# Side-chain changes in a minibinder against bacterial ferredoxin

Target, bacterial ferredoxin: MAYRVEIDQDECMSSGRCVADYPAAFAFDDDELATVLPTVGNLTDSHLLRAARNCPSRAIQVFDDNGNLLE

Starting binder: SAYRRALARYRRQFRALDREVLPLMRVPVSASDAELERTIARMEAIFDGYSAIIRKLPPEFYADLRPHLDIHKEAQARYRAKRRELRRRLA

Here is the predicted structure of the unmutated complex.
Amino acid sequence: MAYRVEIDQDECMSSGRCVADYPAAFAFDDDELATVLPTVGNLTDSHLLRAARNCPSRAIQVFDDNGNLLE
Amino acid sequence: SAYRRALARYRRQFRALDREVLPLMRVPVSASDAELERTIARMEAIFDGYSAIIRKLPPEFYADLRPHLDIHKEAQARYRAKRRELRRRLA
């Protein structure tokens, strides 16, 4: 995985889509806001982009290795 | 229109869950352990309901619904703070 992923929890609406689709990469915290797990590196770059696109509130931010926001 | 029907369904579903959570906001921390446990479990089911509504929204309506989503996120933060208070009492 060459891309970086961050979650903007202010944008997270607690839909649970990312946790359901990629449970090895994302989990809810105690307030039902999504977090990135240490094992996120097991996802491919294309799966990271898909997770960001499928997030209903666009809370998942994906950056390339130059720091450009892709999603 | 499809958008107006989606908005009406969204607001109806959220209002129904709000009606269920608001009485729980009045449960005092001095309630019995059994009542607190039931209250927390009910709040968890209600929060799962909110998540399901948002998960099923058509993505093309998100921008137009965003002001409603923001209001509801703020309200839900207060409900989750109540759940934390009750959990602390049981700990």
């Amino acid at each position: 995985m060459a891309y970086r992923v961050e979650i903007d929890q202010d944008e997270c609406m607690s839909s649970g889509r990312c946790v359901a689709d990629y449970p090895a990469a994302f989990a809810f915290d105690d307030d039902e806001l999504a977090t990135v797990l240490p094992t996120v590196g097991n996802l491919t770059d294309s799966h990271l982009l898909r997770a960001a696109r499928n997030c209903p509130s666009r809370a998942i931010q994906v950056f390339d290795d130059n720091g450009n926001l892709l999603e | 229109s499809a958008y107006r029907r989606a908005l009406a369904r969204y607001r109806r579903q959220f209002r129904a869950l709000d009606r269920e959570v608001l009485p729980l906001m009045r449960v005092p921390v001095s309630a019995s352990d059994a009542e607190l446990e039931r209250t927390i479990a009910r709040m968890e089911a209600i929060f799962d309901g909110y998540s399901a509504i948002i998960r099923k929204l058509p993505p093309e309506f998100y921008a137009d619904l965003r002001p409603h989503l923001d209001i509801h996120k703020e309200a839900q933060a207060r409900y989750r703070a109540k759940r934390r208070e009750l959990r602390r009492r049981l700990a």

All structures and binding effects here are computed rather than measured, and may be mistaken.

## R to L at position 55

Changing R to L at binder position 55, in helix 2, makes predicted binding much stronger. The arginine lies against target S15 and R17 and hydrogen-bonds to the S15 backbone. The leucine rests on target G16 and R17, and its own backbone hydrogen-bonds to R17. The binder also shifts: its Y62 gains contacts with target R17 and N54, while its S51 lets go of target S14 and S15.

Removing a positive charge beside target R17 probably helps, although the shift may contribute too. This mutant becomes the working design.

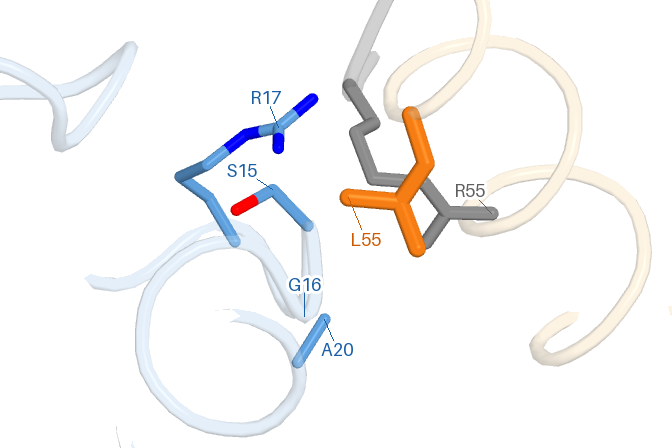
R to L at position 55, with the old side chain gray, the new one orange and target S15, G16, R17 and A20 blue. Dashes in these pictures mark polar contacts in a single prediction; the text counts only contacts that most of the models share.

## H to S at position 72

The change from H to S at position 72, in helix 3, is predicted to be advantageous. The histidine sits against target M13, whereas the small serine only grazes it. The contacts do not explain why less contact helps here. S72 joins L55 in the working design.

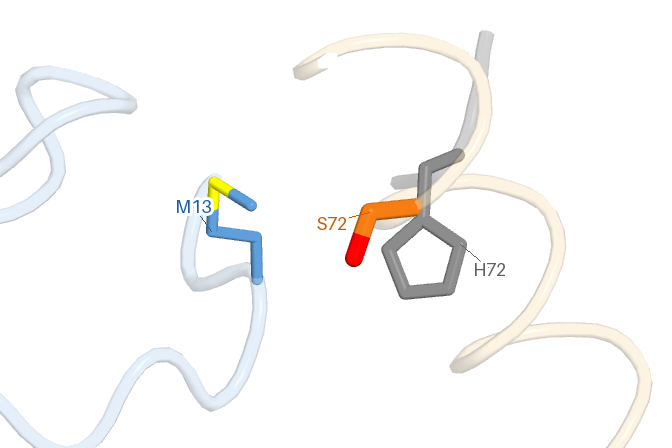
H to S at position 72, beside target M13.

## I to A at position 54

With I changed to A at position 54, in helix 2, predicted affinity is much lower. The isoleucine meets the ring of target P56, while the alanine offers only a backbone hydrogen bond to target R17. Binder Y62 and R80 lose their hydrogen bonds to target R17 and S14, respectively. A methyl group seems too small to support this part of the interface, and I54 stays.

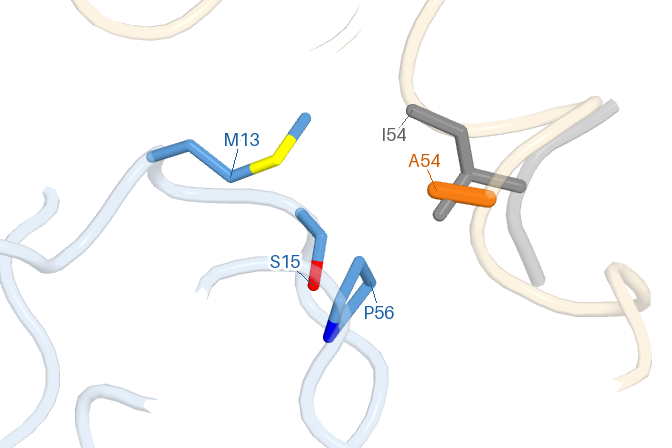
I to A at position 54, with target M13, S15 and P56.

## L to I at position 69

The mutant with L changed to I at position 69, in helix 3, comes out far behind in the prediction. Both isomers touch target M13 and P56. Further along the helix, binder Q76 gains contact with target M13, but binder R80 and R84 lose theirs with target D31. Isoleucine branches closer to the backbone, which may alter how the helix settles onto the target.

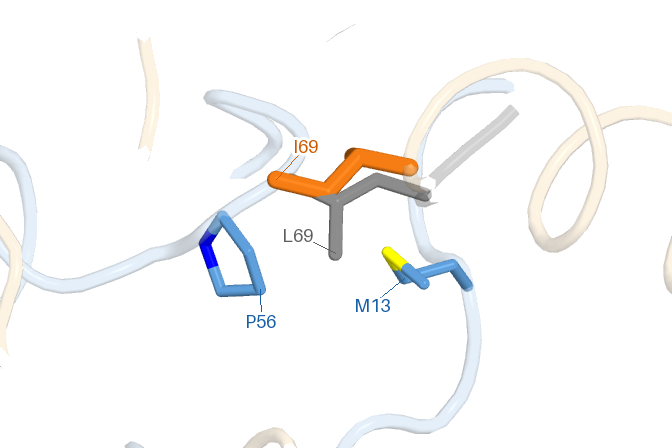
L to I at position 69, against target M13 and P56.

## K to W at position 73

Changing K to W at position 73, in helix 3, is predicted to be highly damaging. The lysine runs along target E11 and M13 and forms a salt bridge with E11. Tryptophan touches both and reaches target S57 as well, but it has no charge. The added surface apparently cannot replace the charge pair.

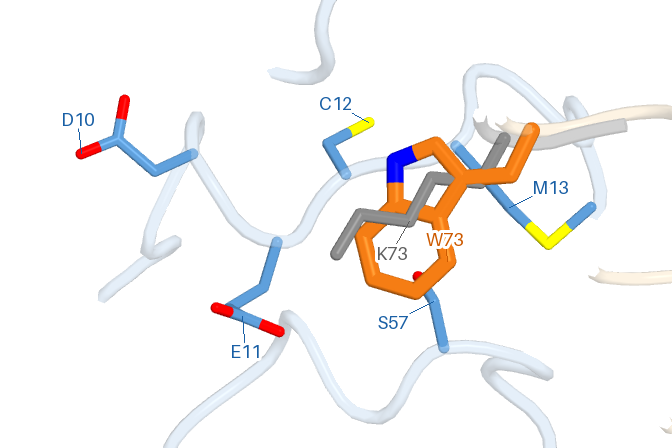
K to W at position 73, with target D10, E11, C12, M13 and S57.

## R to N at position 66

Predicted binding is greatly reduced by the change from R to N at position 66, in helix 3. The arginine donates a hydrogen bond to the backbone of target P56. Asparagine may be too short to do the same, but this mutant cannot be placed reliably on the target, so its contacts are unknown.

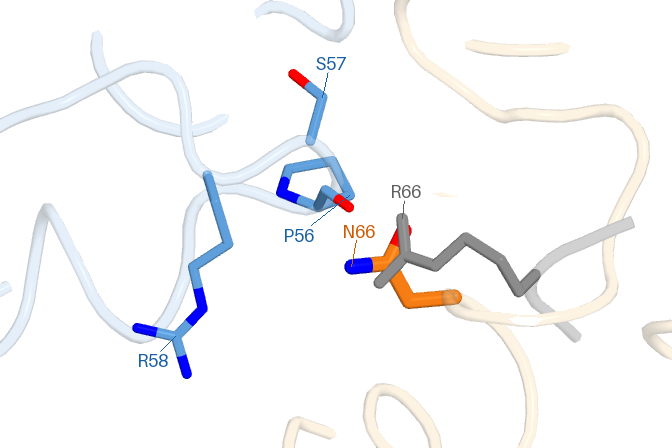
R to N at position 66, with the mutant laid onto the earlier design's pose near target P56, S57 and R58.

## R to M at position 80

When R becomes M at position 80, in helix 3, predicted binding is much weaker. The arginine hydrogen-bonds to target S14 and lies across target D31 and L33. Methionine gives up that bond and touches target D31 and E32, leaving L33. Binder R83 gains a salt bridge with target E32, which evidently does not compensate.

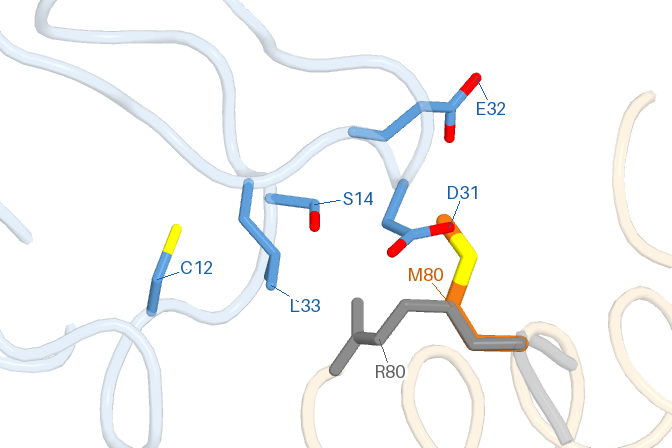
R to M at position 80, with target C12, S14, D31, E32 and L33.

## R to I at position 80

The change from R to I at position 80 is predicted to be tolerated, with binding about the same. Isoleucine keeps the contacts with target D31 and L33, and binder Q76 takes over hydrogen bonding to target S14, although binder I54 parts from target P56.

The contrast with methionine suggests that covering target L33, or giving target S14 a partner, matters more than charge here. With no clear gain, the working design keeps R80.

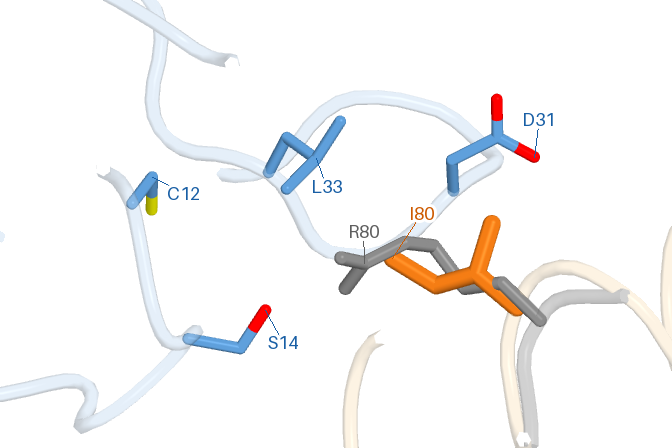
R to I at position 80, with target C12, S14, D31 and L33.

## L to R at position 55

Changing L back to R at position 55, now alongside binder S72, gives far lower predicted affinity. The leucine covers target G16 and R17, whereas the mutant has no dependable modelled position. The result agrees with the first comparison and again suggests that a positive side chain is poorly suited to the space beside target R17.

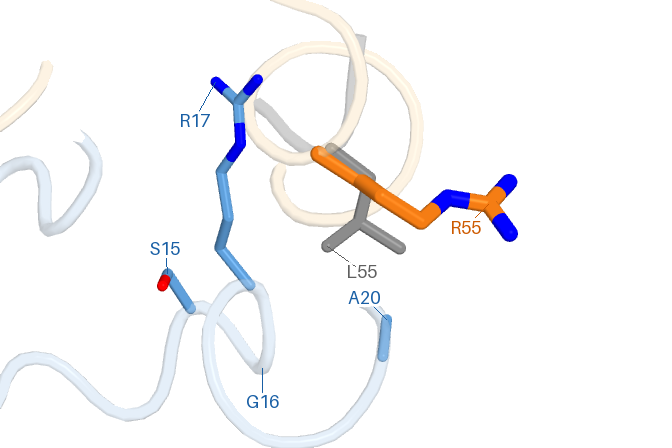
L to R at position 55, with the mutant superposed on the earlier design's pose near target S15, G16, R17 and A20.

## R to F at position 87

The change from R to F at position 87, near the end of helix 3, leaves the mutant far behind in the prediction. The arginine only brushes target D30 and D31, and the phenylalanine makes no consistent contact. Such light contact hardly explains so large an effect, though longer-range attraction to these acidic residues may be lost.

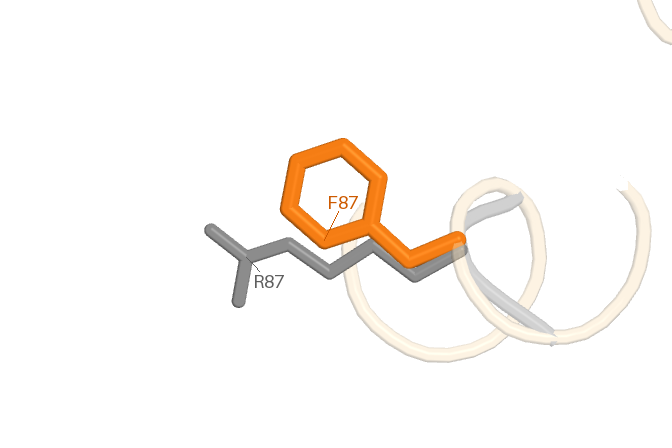
R to F at position 87, with the old binder laid onto the new pose and no target residue close enough to draw.

## L to E at position 55

Predicted binding is much weaker after changing L to E at position 55. Leucine's fit against target G16 and R17 gives way to an uncertain placement of the binder. Glutamate could in principle pair with target R17, yet both charged residues tried here fare badly. The site probably favors a nonpolar surface, since a charged group is costly to pull out of water.

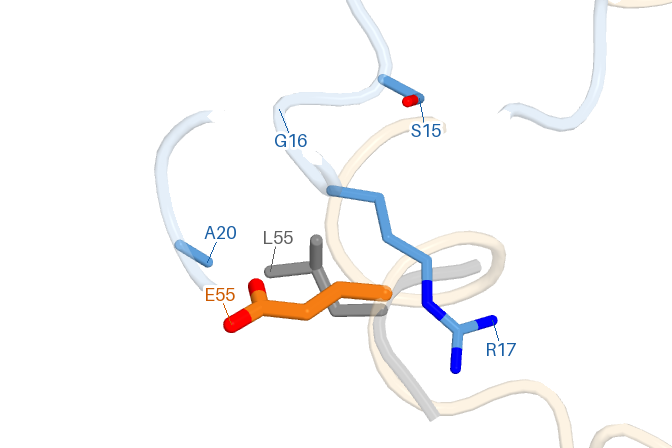
L to E at position 55, with the mutant overlaid on the earlier design's pose near target S15, G16, R17 and A20.

## E to R at position 44

With E changed to R at position 44, in helix 2, predicted affinity is higher. The glutamate has no lasting contact with the target. The arginine forms a salt bridge with target E32, and binder Y79 gains a hydrogen bond to the same residue. Reversing the charge appears to make use of this acidic neighbor. R44 is carried forward with L55 and S72.

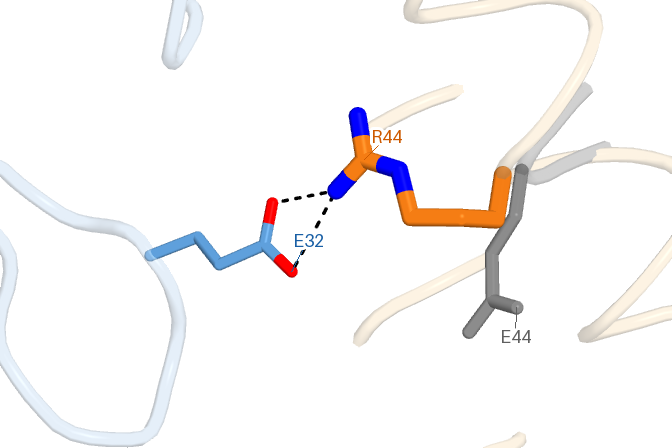
E to R at position 44, beside target E32.

## R to M at position 66

Changing R to M at position 66 sharply reduces predicted binding. Methionine touches target P56 but cannot supply arginine's hydrogen bond to its backbone. Binder I54, Y62 and Q76 also lose contacts, while binder R80 and R83 gain some around target D31 and E32. Together with the asparagine result, this suggests a need for both length and a hydrogen-bond donor.

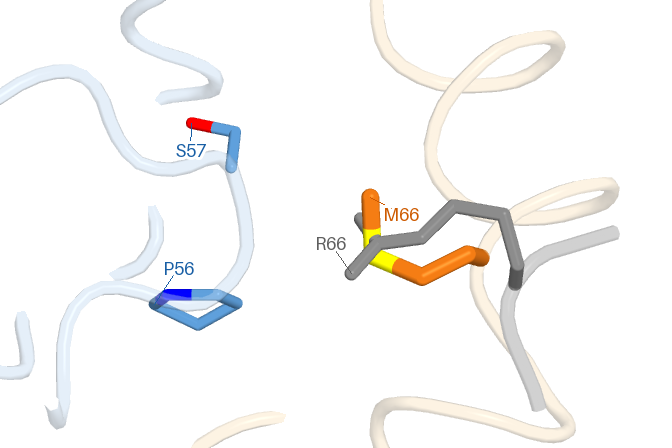
R to M at position 66, with target P56 and S57.

## R to H at position 84

Predicted binding is essentially unchanged when R becomes H at position 84, in helix 3. The arginine only skims target D31, while the histidine hydrogen-bonds to it. That gain may be offset elsewhere, as binder Y79, R80 and R87 lose their polar links to target E32, S14 and D31, respectively. The working design retains R84.

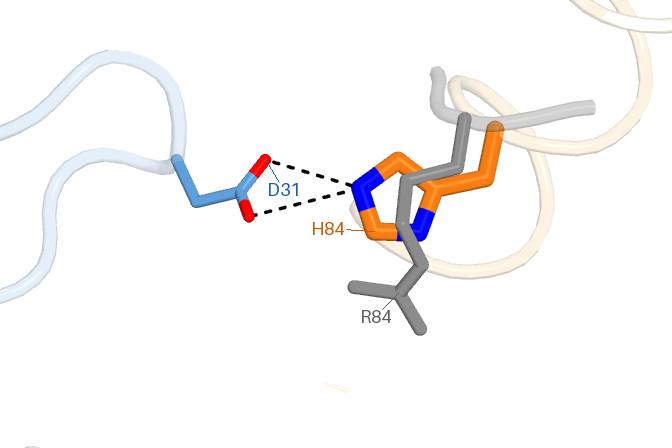
R to H at position 84, beside target D31.

## R to N at position 44

The mutant with R changed to N at position 44 comes out behind in the prediction. The short, neutral asparagine scarcely reaches target E32, so the salt bridge disappears, as does the hydrogen bond from binder Y79. Arginine's benefit therefore seems to go beyond removing the original glutamate.

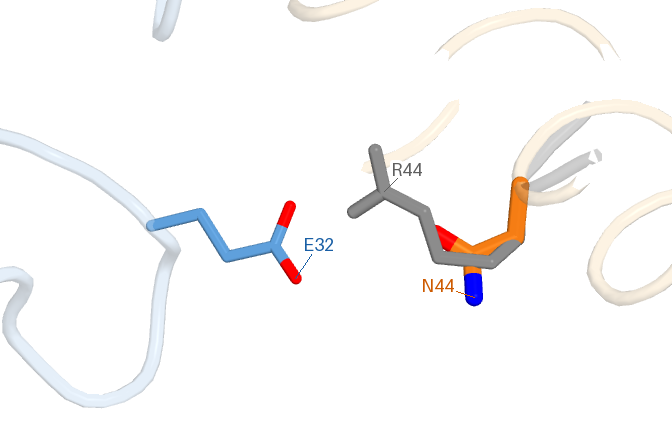
R to N at position 44, beside target E32.

## L to W at position 69

The change from L to W at position 69 is predicted to be very damaging. Tryptophan contacts target M13 and P56, as leucine does, and binder R83 even gains a salt bridge with target E32. The contacts alone do not account for the loss. Since isoleucine also fares badly, the site probably depends on leucine's particular shape.

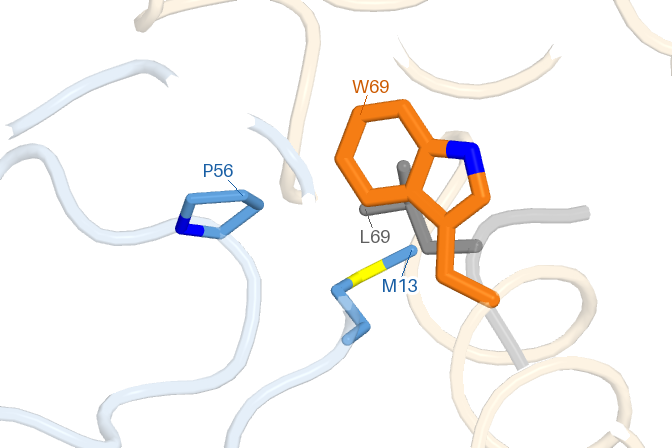
L to W at position 69, against target M13 and P56.

## R to D at position 84

Changing R to D at position 84 lowers predicted affinity. In place of arginine's light touch, aspartate brings a negative charge close to target D31. Binder R83 gains a salt bridge with that residue, while binder Y79, R80 and R87 lose the same links as in the histidine mutant. Because histidine is tolerated despite those losses, repulsion is the likelier cause.

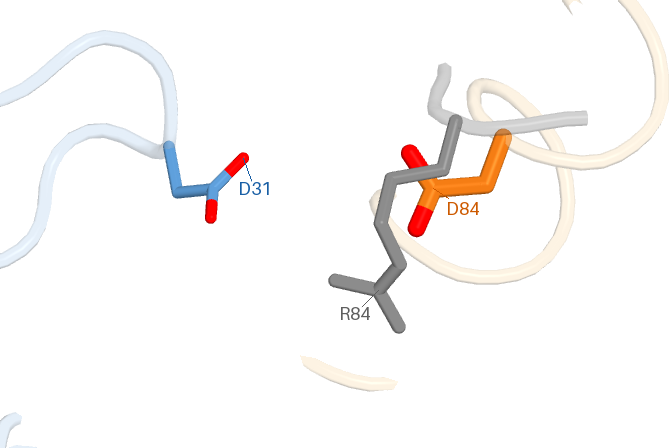
R to D at position 84, beside target D31.

## The final design

The best design overall combines E to R at position 44, R to L at position 55 and H to S at position 72. Its predicted binding is much stronger than that of the starting binder, and its interface is modelled with confidence.

Final binder: SAYRRALARYRRQFRALDREVLPLMRVPVSASDAELERTIARMRAIFDGYSAIILKLPPEFYADLRPHLDISKEAQARYRAKRRELRRRLA

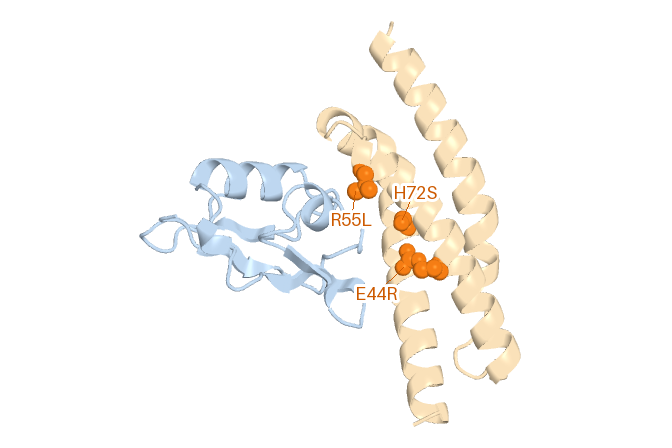
The whole final complex, with the target pale blue, the binder pale orange and the side chains that differ from the start as orange spheres.

## What this target wants from a binder

The predictions favor well-fitted nonpolar side chains over target M13, G16, R17 and P56, supplied by binder I54, L55 and L69. Around these, they favor long, positive side chains: binder R44 for target E32, binder K73 for target E11, and binder R66 for the backbone of target P56. Binder Y62 and Y79 add hydrogen bonds, though neither is tested directly.

Toward the acidic target stretch from D30 to E32, binder position 80 accepts arginine or isoleucine, position 84 accepts arginine or histidine, and position 87 prefers arginine to phenylalanine. Near target M13, binder position 72 does better with serine than with histidine.

In the binder, the predictions argue against shrinking I54, placing either charge at position 55, reshaping L69, or using methionine at position 80. They also disfavor neutral replacements for R44, R66, K73 and R87, and acidic side chains facing target D31 and E32.